The binder covers a surface made mostly of loops, where acidic side chains lie among prolines, leucines and aromatic rings. This surface belongs to the target, a gamma-glutamylcyclotransferase AIG2-like domain-containing protein from Hyphomonadaceae, and the 79-residue minibinder lays two helices across it.

Target sequence: MTRPPVEAGDLFVFYGLLKVGAAGQPADLPLGTAGAFGAPCRFRGRMVDLGGFPGVVAGEELCHGIRWEMSDTSIIGPMDDFEDVTDDLATSLYIRTRIPLCDDSGNETGETAWIYLYNKSVEAFPPVADGNWPLDAGKTRK

Starting binder: MEEAVRFLIGNLDRFVRKVEASSSREPLFRQAASIAFYRYEQILNIAKNPVIGEAVRQDFLRQLDVLRRRILRLLERAQ

The two are predicted to dock like this:
Amino acid sequence: MTRPPVEAGDLFVFYGLLKVGAAGQPADLPLGTAGAFGAPCRFRGRMVDLGGFPGVVAGEELCHGIRWEMSDTSIIGPMDDFEDVTDDLATSLYIRTRIPLCDDSGNETGETAWIYLYNKSVEAFPPVADGNWPLDAGKTRK
Amino acid sequence: MEEAVRFLIGNLDRFVRKVEASSSREPLFRQAASIAFYRYEQILNIAKNPVIGEAVRQDFLRQLDVLRRRILRLLERAQ
Repeated sequence: MTRPPVEAGDLFVFYGLLKVGAAGQPADLPLGTAGAFGAPCRFRGRMVDLGGFPGVVAGEELCHGIRWEMSDTSIIGPMDDFEDVTDDLATSLYIRTRIPLCDDSGNETGETAWIYLYNKSVEAFPPVADGNWPLDAGKTRK
Repeated sequence: MEEAVRFLIGNLDRFVRKVEASSSREPLFRQAASIAFYRYEQILNIAKNPVIGEAVRQDFLRQLDVLRRRILRLLERAQ
């Protein structure tokens, strides 16, 4: 893959199904052993509801996320596969890139984290309130 | 919404073909098959949206059923 390499100790911000405790988090993706979840954080973006999972594009809304520090880099392939990240921008659903983290007041913390940004049009999708994907939203009742 | 579902189905089909072509002895094969199933479920939920016209929705559900069966075979191979 031609995507930017990750290293052990790299910081991620998760805002959707990869968040700790999120409904719809894949059980076979071992986030708890390949890294460690940290404290909640914020970041600037625009979050939309893609139909049971969120996406973030560039924007000024102070969105909610959670830190995750990677320890086992072998998980990046499965993580990218879950997010449908490909080497071809035309087919890649999300793009993995870096973003500054903020605190609850919107001040940058000095941290930079990997994030999965949505790589398709968002015009057809409703906004997510307060840029905050609920933990139970990915597995609604039958 | 129809364009989004069509894109997602196409991407899942390509991913499933990649997993089908790989060896079930690869250490990440089961994880890839499980990821395909999670993605299938996500697409299924979107495809059931009533905004999608009935004929188009039925075609999407037919394609998703084919993908579901292919993914279940991958999960069986992973055992």

Every structure here is computed, and the effect of each replacement is inferred from those predictions rather than measured. Each round is compared with the working design, meaning the best binder so far.

## Round 1

Q: I'm deciding whether to order the glutamine 31 to isoleucine variant. Is it predicted to bind better or worse than the starting binder?

A: Far better, and it becomes the working design. On helix 2, Gln31 hydrogen-bonds to the backbone of target Asp28, whereas Ile31 rests against target Asp28 and Pro78. A nonpolar side chain probably suits the proline ring. New contacts also appear elsewhere, including a salt bridge from binder Lys18 to target Asp81.

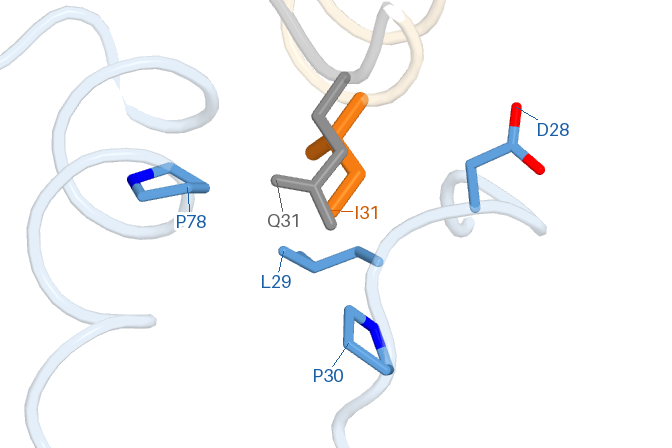
Glutamine 31 (gray) to isoleucine (orange), with target Asp28, Leu29, Pro30 and Pro78 in blue. Dashes in these pictures mark polar contacts in a single prediction; a bond that most other predictions lack is treated as absent in the text.

## Round 2

Q: What happens to affinity when arginine 39 to isoleucine is introduced?

A: Predicted affinity falls steeply. Arg39, on helix 2, forms a salt bridge with target Asp84 and a hydrogen bond to the backbone of target Asp81. Isoleucine can make neither, which may be why the variant cannot be placed reliably on the target.

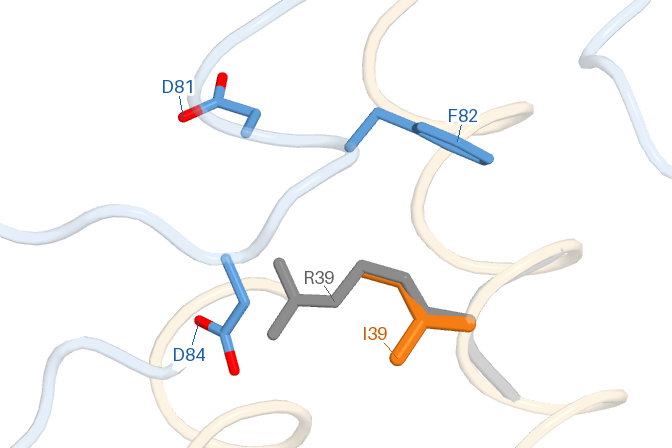
Arginine 39 to isoleucine, laid onto the earlier pose beside target Asp81, Phe82 and Asp84.

## Round 3

Q: Is binding worse or better with phenylalanine 15 to lysine?

A: Far worse, as modelled. Phe15, on helix 1, lies against target Asp81. Lys15 forms salt bridges with target Asp81 and Asp84, but binder Lys18 and Arg39 lose their bonds to Asp81. The added charge seems to compete for partners already in use.

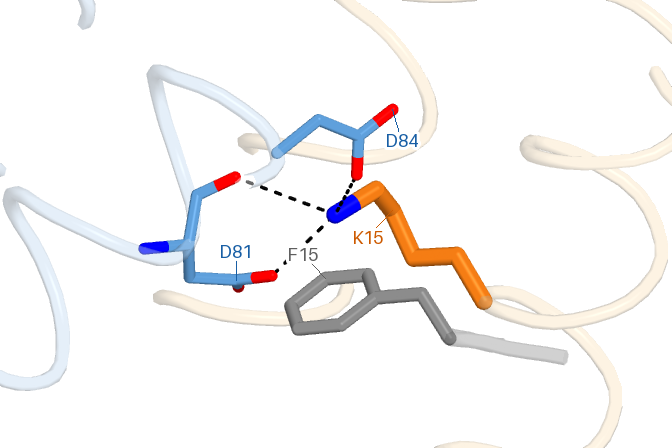
Phenylalanine 15 to lysine, with target Asp81 and Asp84.

## Round 4

Q: Would a variant combining phenylalanine 7 to tyrosine, arginine 14 to lysine, isoleucine 31 to arginine and tyrosine 38 to phenylalanine bind better or worse than the working design?

A: Worse; predicted binding drops sharply, and no dependable complex emerges. Arg31 would bring a charge near target Pro78, and Phe38 lacks the hydroxyl that presumably bonds to the backbone of target Ala27. Either could matter, as could the helix 1 replacements.

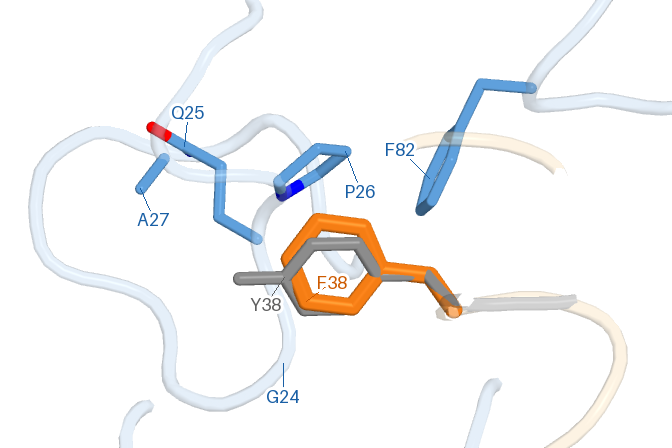
Tyrosine 38 to phenylalanine, laid onto the earlier pose near target Gly24 through Ala27 and Phe82.

## Round 5

Q: How does affinity respond to tyrosine 38 to lysine?

A: Computed affinity holds about steady, and Tyr38 stays. This helix 2 tyrosine lies along target Gly24, Gln25 and Pro26 and bonds to the Ala27 backbone. Lysine keeps the Gln25 and Pro26 contacts, so its long carbon chain may stand in for the ring.

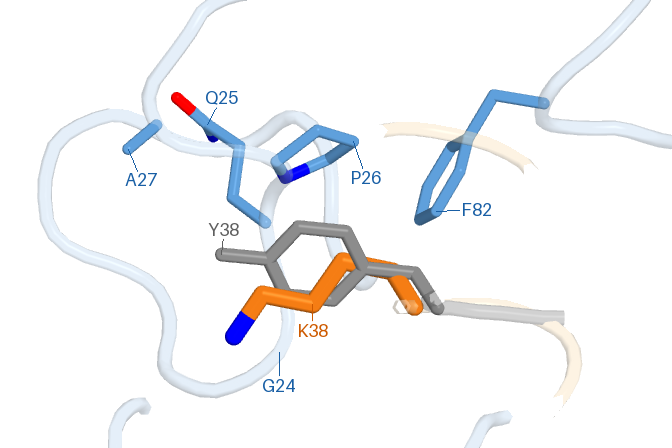
Tyrosine 38 to lysine, with target Gly24 through Ala27 and Phe82.

## Round 6

Q: Is binding worse or better with asparagine 11 to leucine, isoleucine 31 to phenylalanine, serine 34 to histidine and glutamine 42 to serine?

A: Far worse by prediction, with the binder's placement left uncertain. In the working design, Asn11 hydrogen-bonds to target Asp84 and the Thr91 backbone, Ser34 bonds to target Asp28, and Gln42 touches target Phe53. All are altered while position 31 grows bulkier, so the loss cannot be assigned to one replacement.

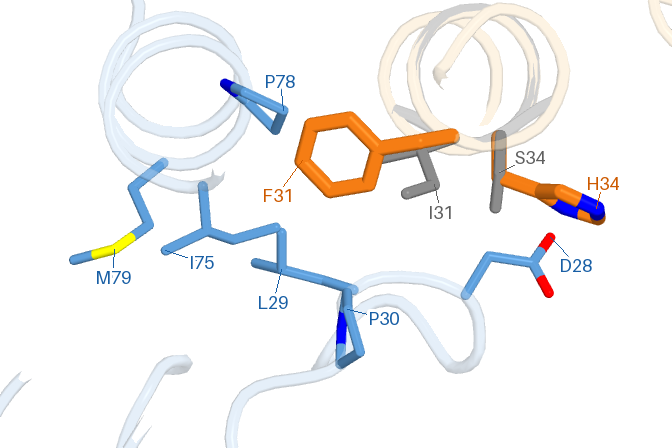
Isoleucine 31 to phenylalanine and serine 34 to histidine, laid onto the earlier pose near target Asp28, Pro30 and Pro78.

## Round 7

Q: I'm considering the isoleucine 31 to tyrosine variant. Should I expect better or worse binding?

A: Expect much worse; the prediction finds no trustworthy bound arrangement. Ile31 fits against target Asp28 and Pro78, and a large ring with a polar tip probably does not. That would agree with the phenylalanine variant, although only tyrosine is tested alone.

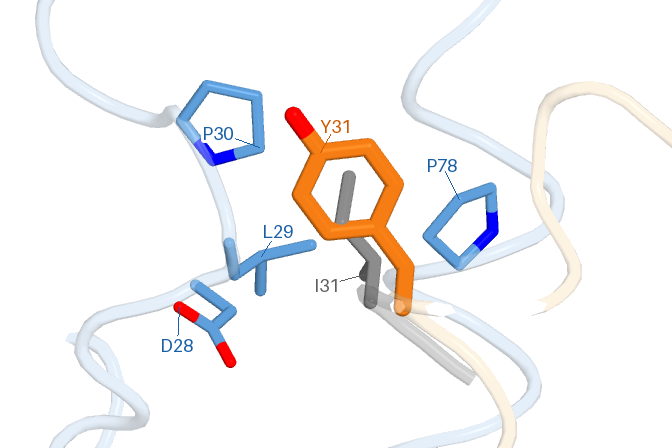
Isoleucine 31 to tyrosine, with target Asp28, Leu29, Pro30 and Pro78.

## Round 8

Q: What happens to affinity with tyrosine 38 to histidine?

A: Predicted affinity is essentially level, so the working design stands. His38 keeps only the contact with target Pro26. As with lysine, giving up the bond to the backbone of target Ala27 costs little, suggesting that this bond is dispensable.

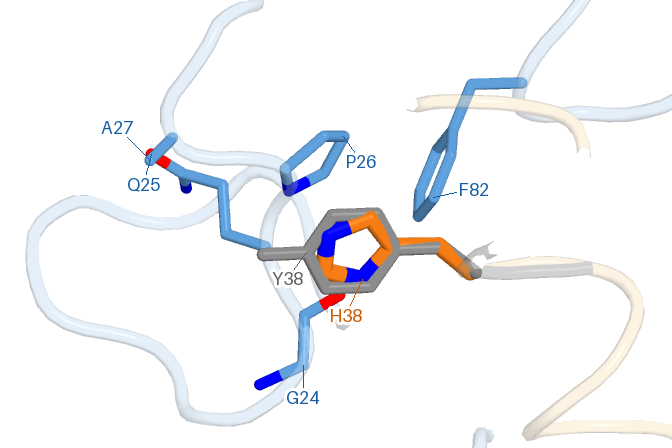
Tyrosine 38 to histidine, with target Gly24 through Ala27 and Phe82.

## Round 9

Q: Does lysine 18 to tyrosine make binding worse or better?

A: Far worse in the computation, which cannot settle on how the binder sits. Lys18 reaches from helix 1 to pair with target Asp81. Tyrosine removes the charge and adds bulk, and either could be responsible.

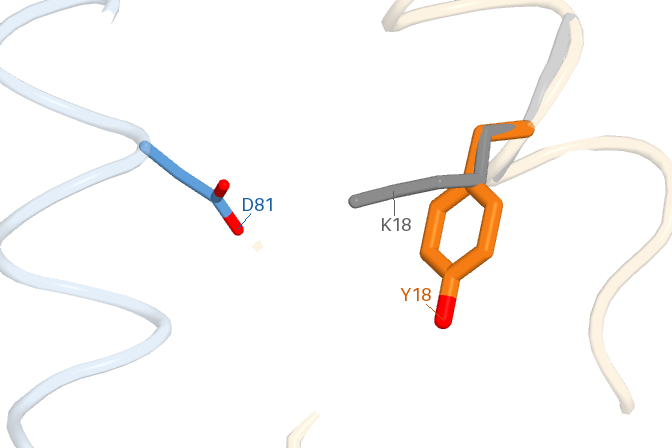
Lysine 18 to tyrosine, laid onto the earlier pose beside target Asp81.

## Round 10

Q: If I order the alanine 4 to phenylalanine variant, is it likely to bind better or worse than the working design?

A: Better; predicted binding improves greatly, and Phe4 is carried forward with Ile31. Ala4, early in helix 1, has no consistent contact with the target. Phenylalanine reaches target Leu93, Tyr118 and Phe125, probably burying a hydrophobic patch that alanine leaves open.

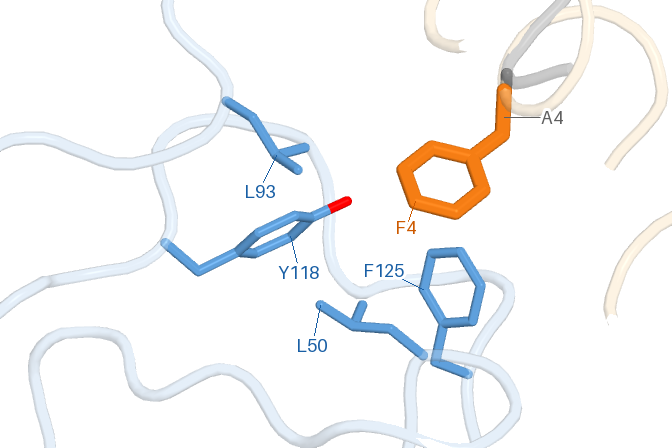
Alanine 4 to phenylalanine, with target Leu50, Leu93, Tyr118 and Phe125.

## Round 11

Q: What becomes of affinity with phenylalanine 4 to tryptophan, serine 34 to arginine, tyrosine 38 to isoleucine and glutamine 42 to tryptophan?

A: Modelled affinity falls. Trp4 adds target Leu50 and Phe53 to its contacts, Trp42 adds target Leu17 and Phe82, and Arg34 pairs with target Asp28. However, Ile38 retains only target Pro26, and binder Met1, Arg39 and Ile46 lose some packing. The larger side chains may displace their neighbours, but their separate effects are unknown.

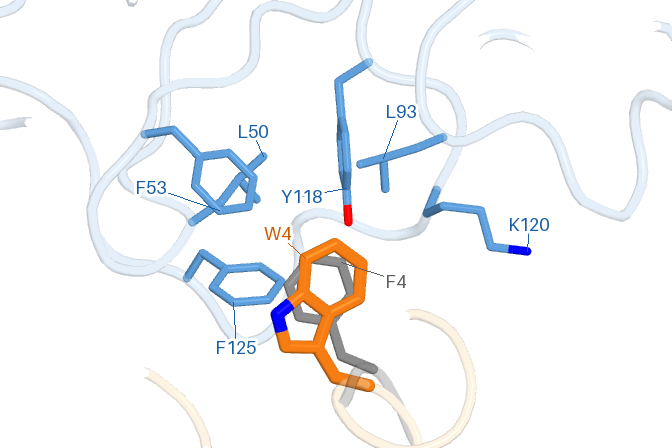
Phenylalanine 4 to tryptophan, with target Leu50, Phe53, Leu93, Tyr118 and Phe125.

## Round 12

Q: Is binding worse or better with phenylalanine 4 to valine?

A: It is predicted to be far worse. Val4 still touches target Phe125 but no longer reaches Leu93 or Tyr118. Nonpolar character alone appears insufficient: like alanine, valine is probably too short to span the patch.

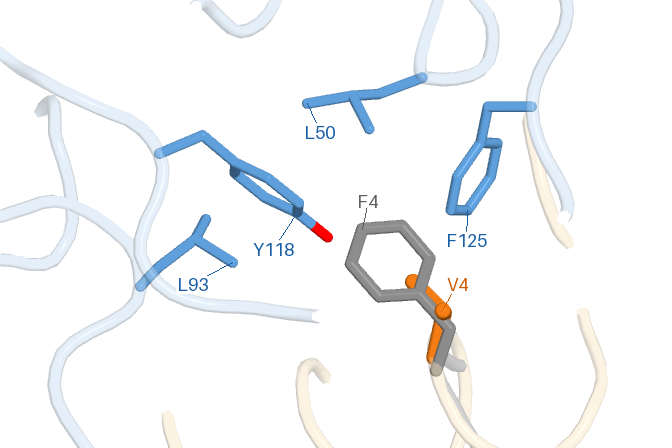
Phenylalanine 4 to valine, with target Leu50, Leu93, Tyr118 and Phe125.

## Round 13

Q: With Phe4 now in the binder, would the phenylalanine 15 to lysine variant bind better or worse than the working design?

A: Worse; computed binding drops. Lys15 again pairs with target Asp81 and Asp84, while binder Lys18 and Arg39 again lose their bonds to Asp81. The repetition supports the idea that the new salt bridges do not repay the lost ring and disturbed neighbours.

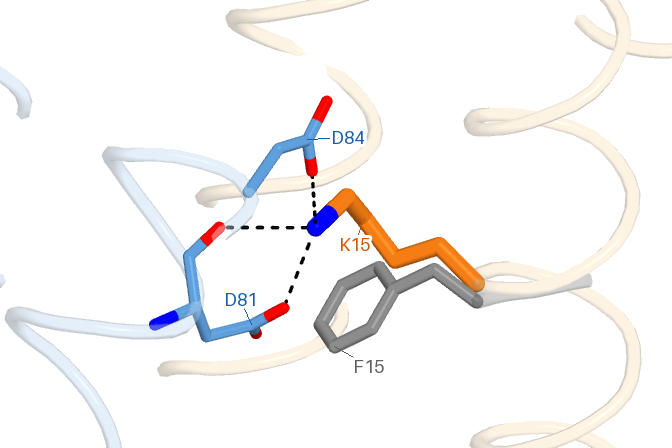
Phenylalanine 15 to lysine, beside target Asp81 and Asp84.

## Round 14

Q: What happens to affinity when isoleucine 35 to threonine, isoleucine 46 to valine, lysine 48 to glutamate and valine 51 to alanine are introduced together?

A: Predicted affinity rises, and all four enter the working design. On helix 2, Lys48 only grazes the like-charged target Arg141, whereas Glu48 forms a salt bridge with it. Thr35 keeps target Asp81 and Phe82 but leaves Pro78, and Val46 keeps target Phe53 but leaves Gly51. Binder position 51, in a loop, has no lasting target contact either way. The charge reversal is a plausible contributor, but no variant isolates it.

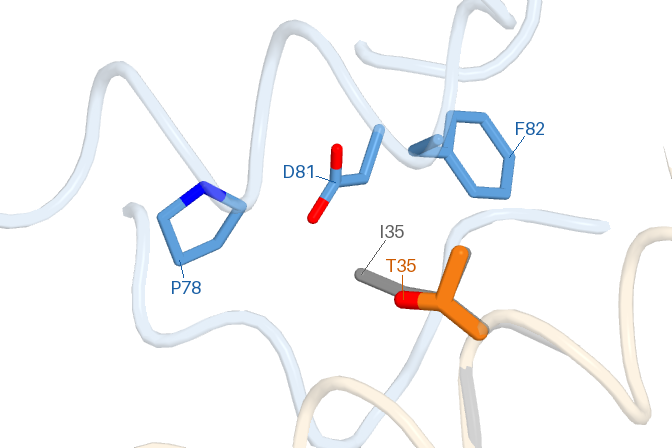
Isoleucine 35 to threonine, with target Pro78, Asp81 and Phe82.

## Round 15

Q: Is binding worse or better with lysine 18 to arginine?

A: Neither; it is about unchanged in the prediction, and Lys18 stays. In this working design the lysine only brushes target Asp81. Arginine makes a salt bridge there without evident benefit, so either positive side chain seems acceptable.

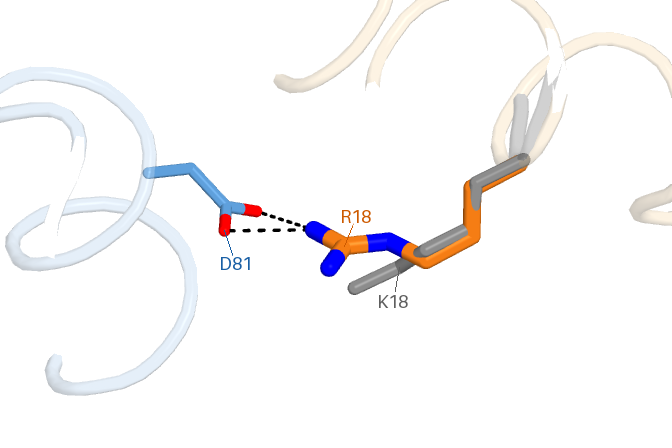
Lysine 18 to arginine, with target Asp81.

## Round 16

Q: I'm weighing a variant with leucine 8 to alanine, leucine 44 to isoleucine, asparagine 45 to serine and glutamate 48 to aspartate. Would it bind better or worse?

A: Worse; expected binding drops a long way. Ala8 loses target Leu93, and Ile44 and Asp48 both lose target Arg141. Ser45 still touches that arginine but moves its hydrogen bond to the backbone of target Gly51. Even chemically similar side chains can apparently fall short of their partners, though the costliest replacement is unknown.

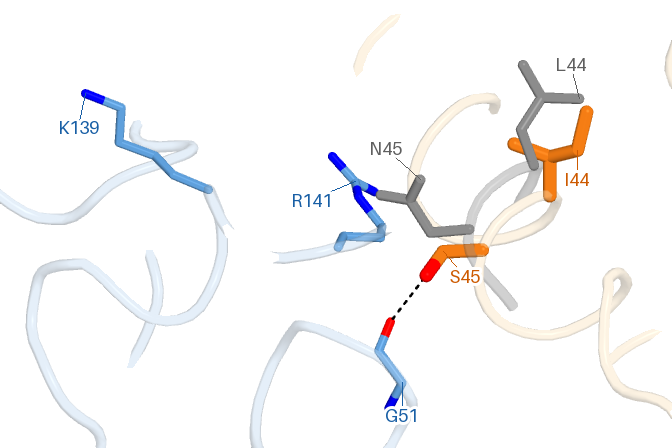
Asparagine 45 to serine and leucine 44 to isoleucine, with target Gly51, Lys139 and Arg141.

## Round 17

Q: How does affinity respond to asparagine 11 to histidine, phenylalanine 15 to asparagine, leucine 44 to aspartate and glutamate 48 to tyrosine?

A: Computed affinity falls sharply. His11 touches target Asp84 without the former hydrogen bond, and Asn15 bonds to that aspartate instead of covering target Asp81. Asp44 and Tyr48 both engage target Arg141, while binder Phe4 slips off target Leu93 and Lys120. Poorer helix 1 packing may outweigh the new polar contacts, but the cause is unresolved.

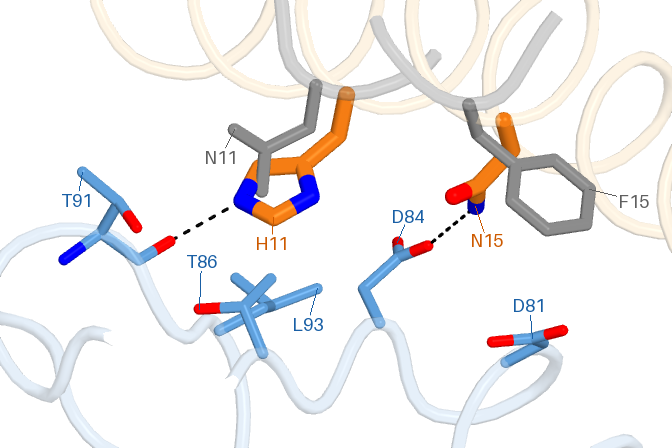
Asparagine 11 to histidine and phenylalanine 15 to asparagine, with target Asp81, Asp84 and Thr91.

## Round 18

Q: Is binding worse or better with phenylalanine 4 to leucine, phenylalanine 7 to alanine, arginine 14 to leucine and leucine 44 to aspartate?

A: Far worse, as predicted. Leu4 keeps only target Phe125, Ala7 gives up target Thr91, Leu93 and Lys120, and Leu14 loses a marginal touch on target Thr91. Binder positions 44 and 48 also let go of target Arg141. Losses on both helices probably contribute.

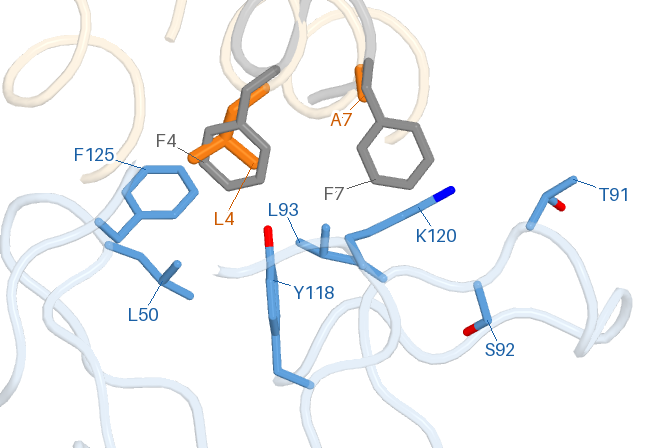
Phenylalanine 4 to leucine and phenylalanine 7 to alanine, with target Thr91, Leu93, Tyr118, Lys120 and Phe125.

## What this target wants

The best design overall comes from round 14 and is predicted to bind far better than the start, in a confidently modelled complex. It carries Phe4, Ile31, Thr35, Val46, Glu48 and Ala51.

Final binder: MEEFVRFLIGNLDRFVRKVEASSSREPLFRIAASTAFYRYEQILNVAENPAIGEAVRQDFLRQLDVLRRRILRLLERAQ

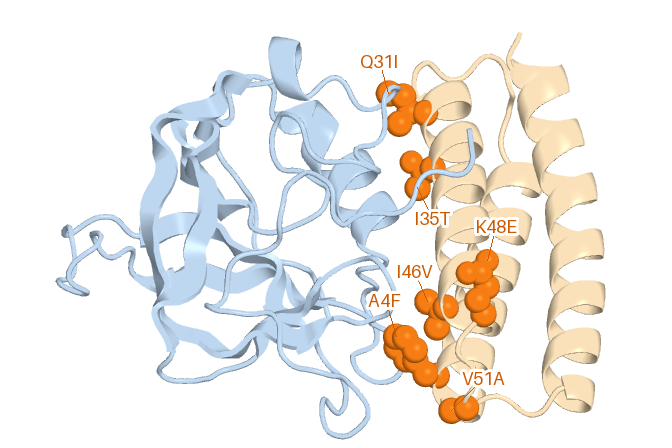
The whole final complex, with the target pale blue, the binder pale orange and the side chains that differ from the start as orange spheres.

The predictions favor nonpolar side chains sized to their sites: phenylalanine at binder position 4, spanning target Leu93, Tyr118 and Phe125, and compact isoleucine at 31, against target Pro78. Binder Phe7 and Leu8 extend the cover over target Leu93, though they are varied only in combination.

Around target Asp81 and Asp84, the favored binder has Arg39, Phe15 and lysine or arginine at 18, probably helped by the hydrogen bonds of Asn11. Target Arg141 appears well served by binder Leu44, Asn45 and Glu48, again on evidence from combined replacements. Binder position 38 is more permissive, accepting tyrosine, lysine or histidine against target Pro26.

The predictions argue against short side chains at binder position 4, tyrosine at 18 or 31, lysine at 15 and a nonpolar substitute for Arg39. They also caution against adding a salt bridge or a large ring at the expense of contacts that neighbouring residues already make.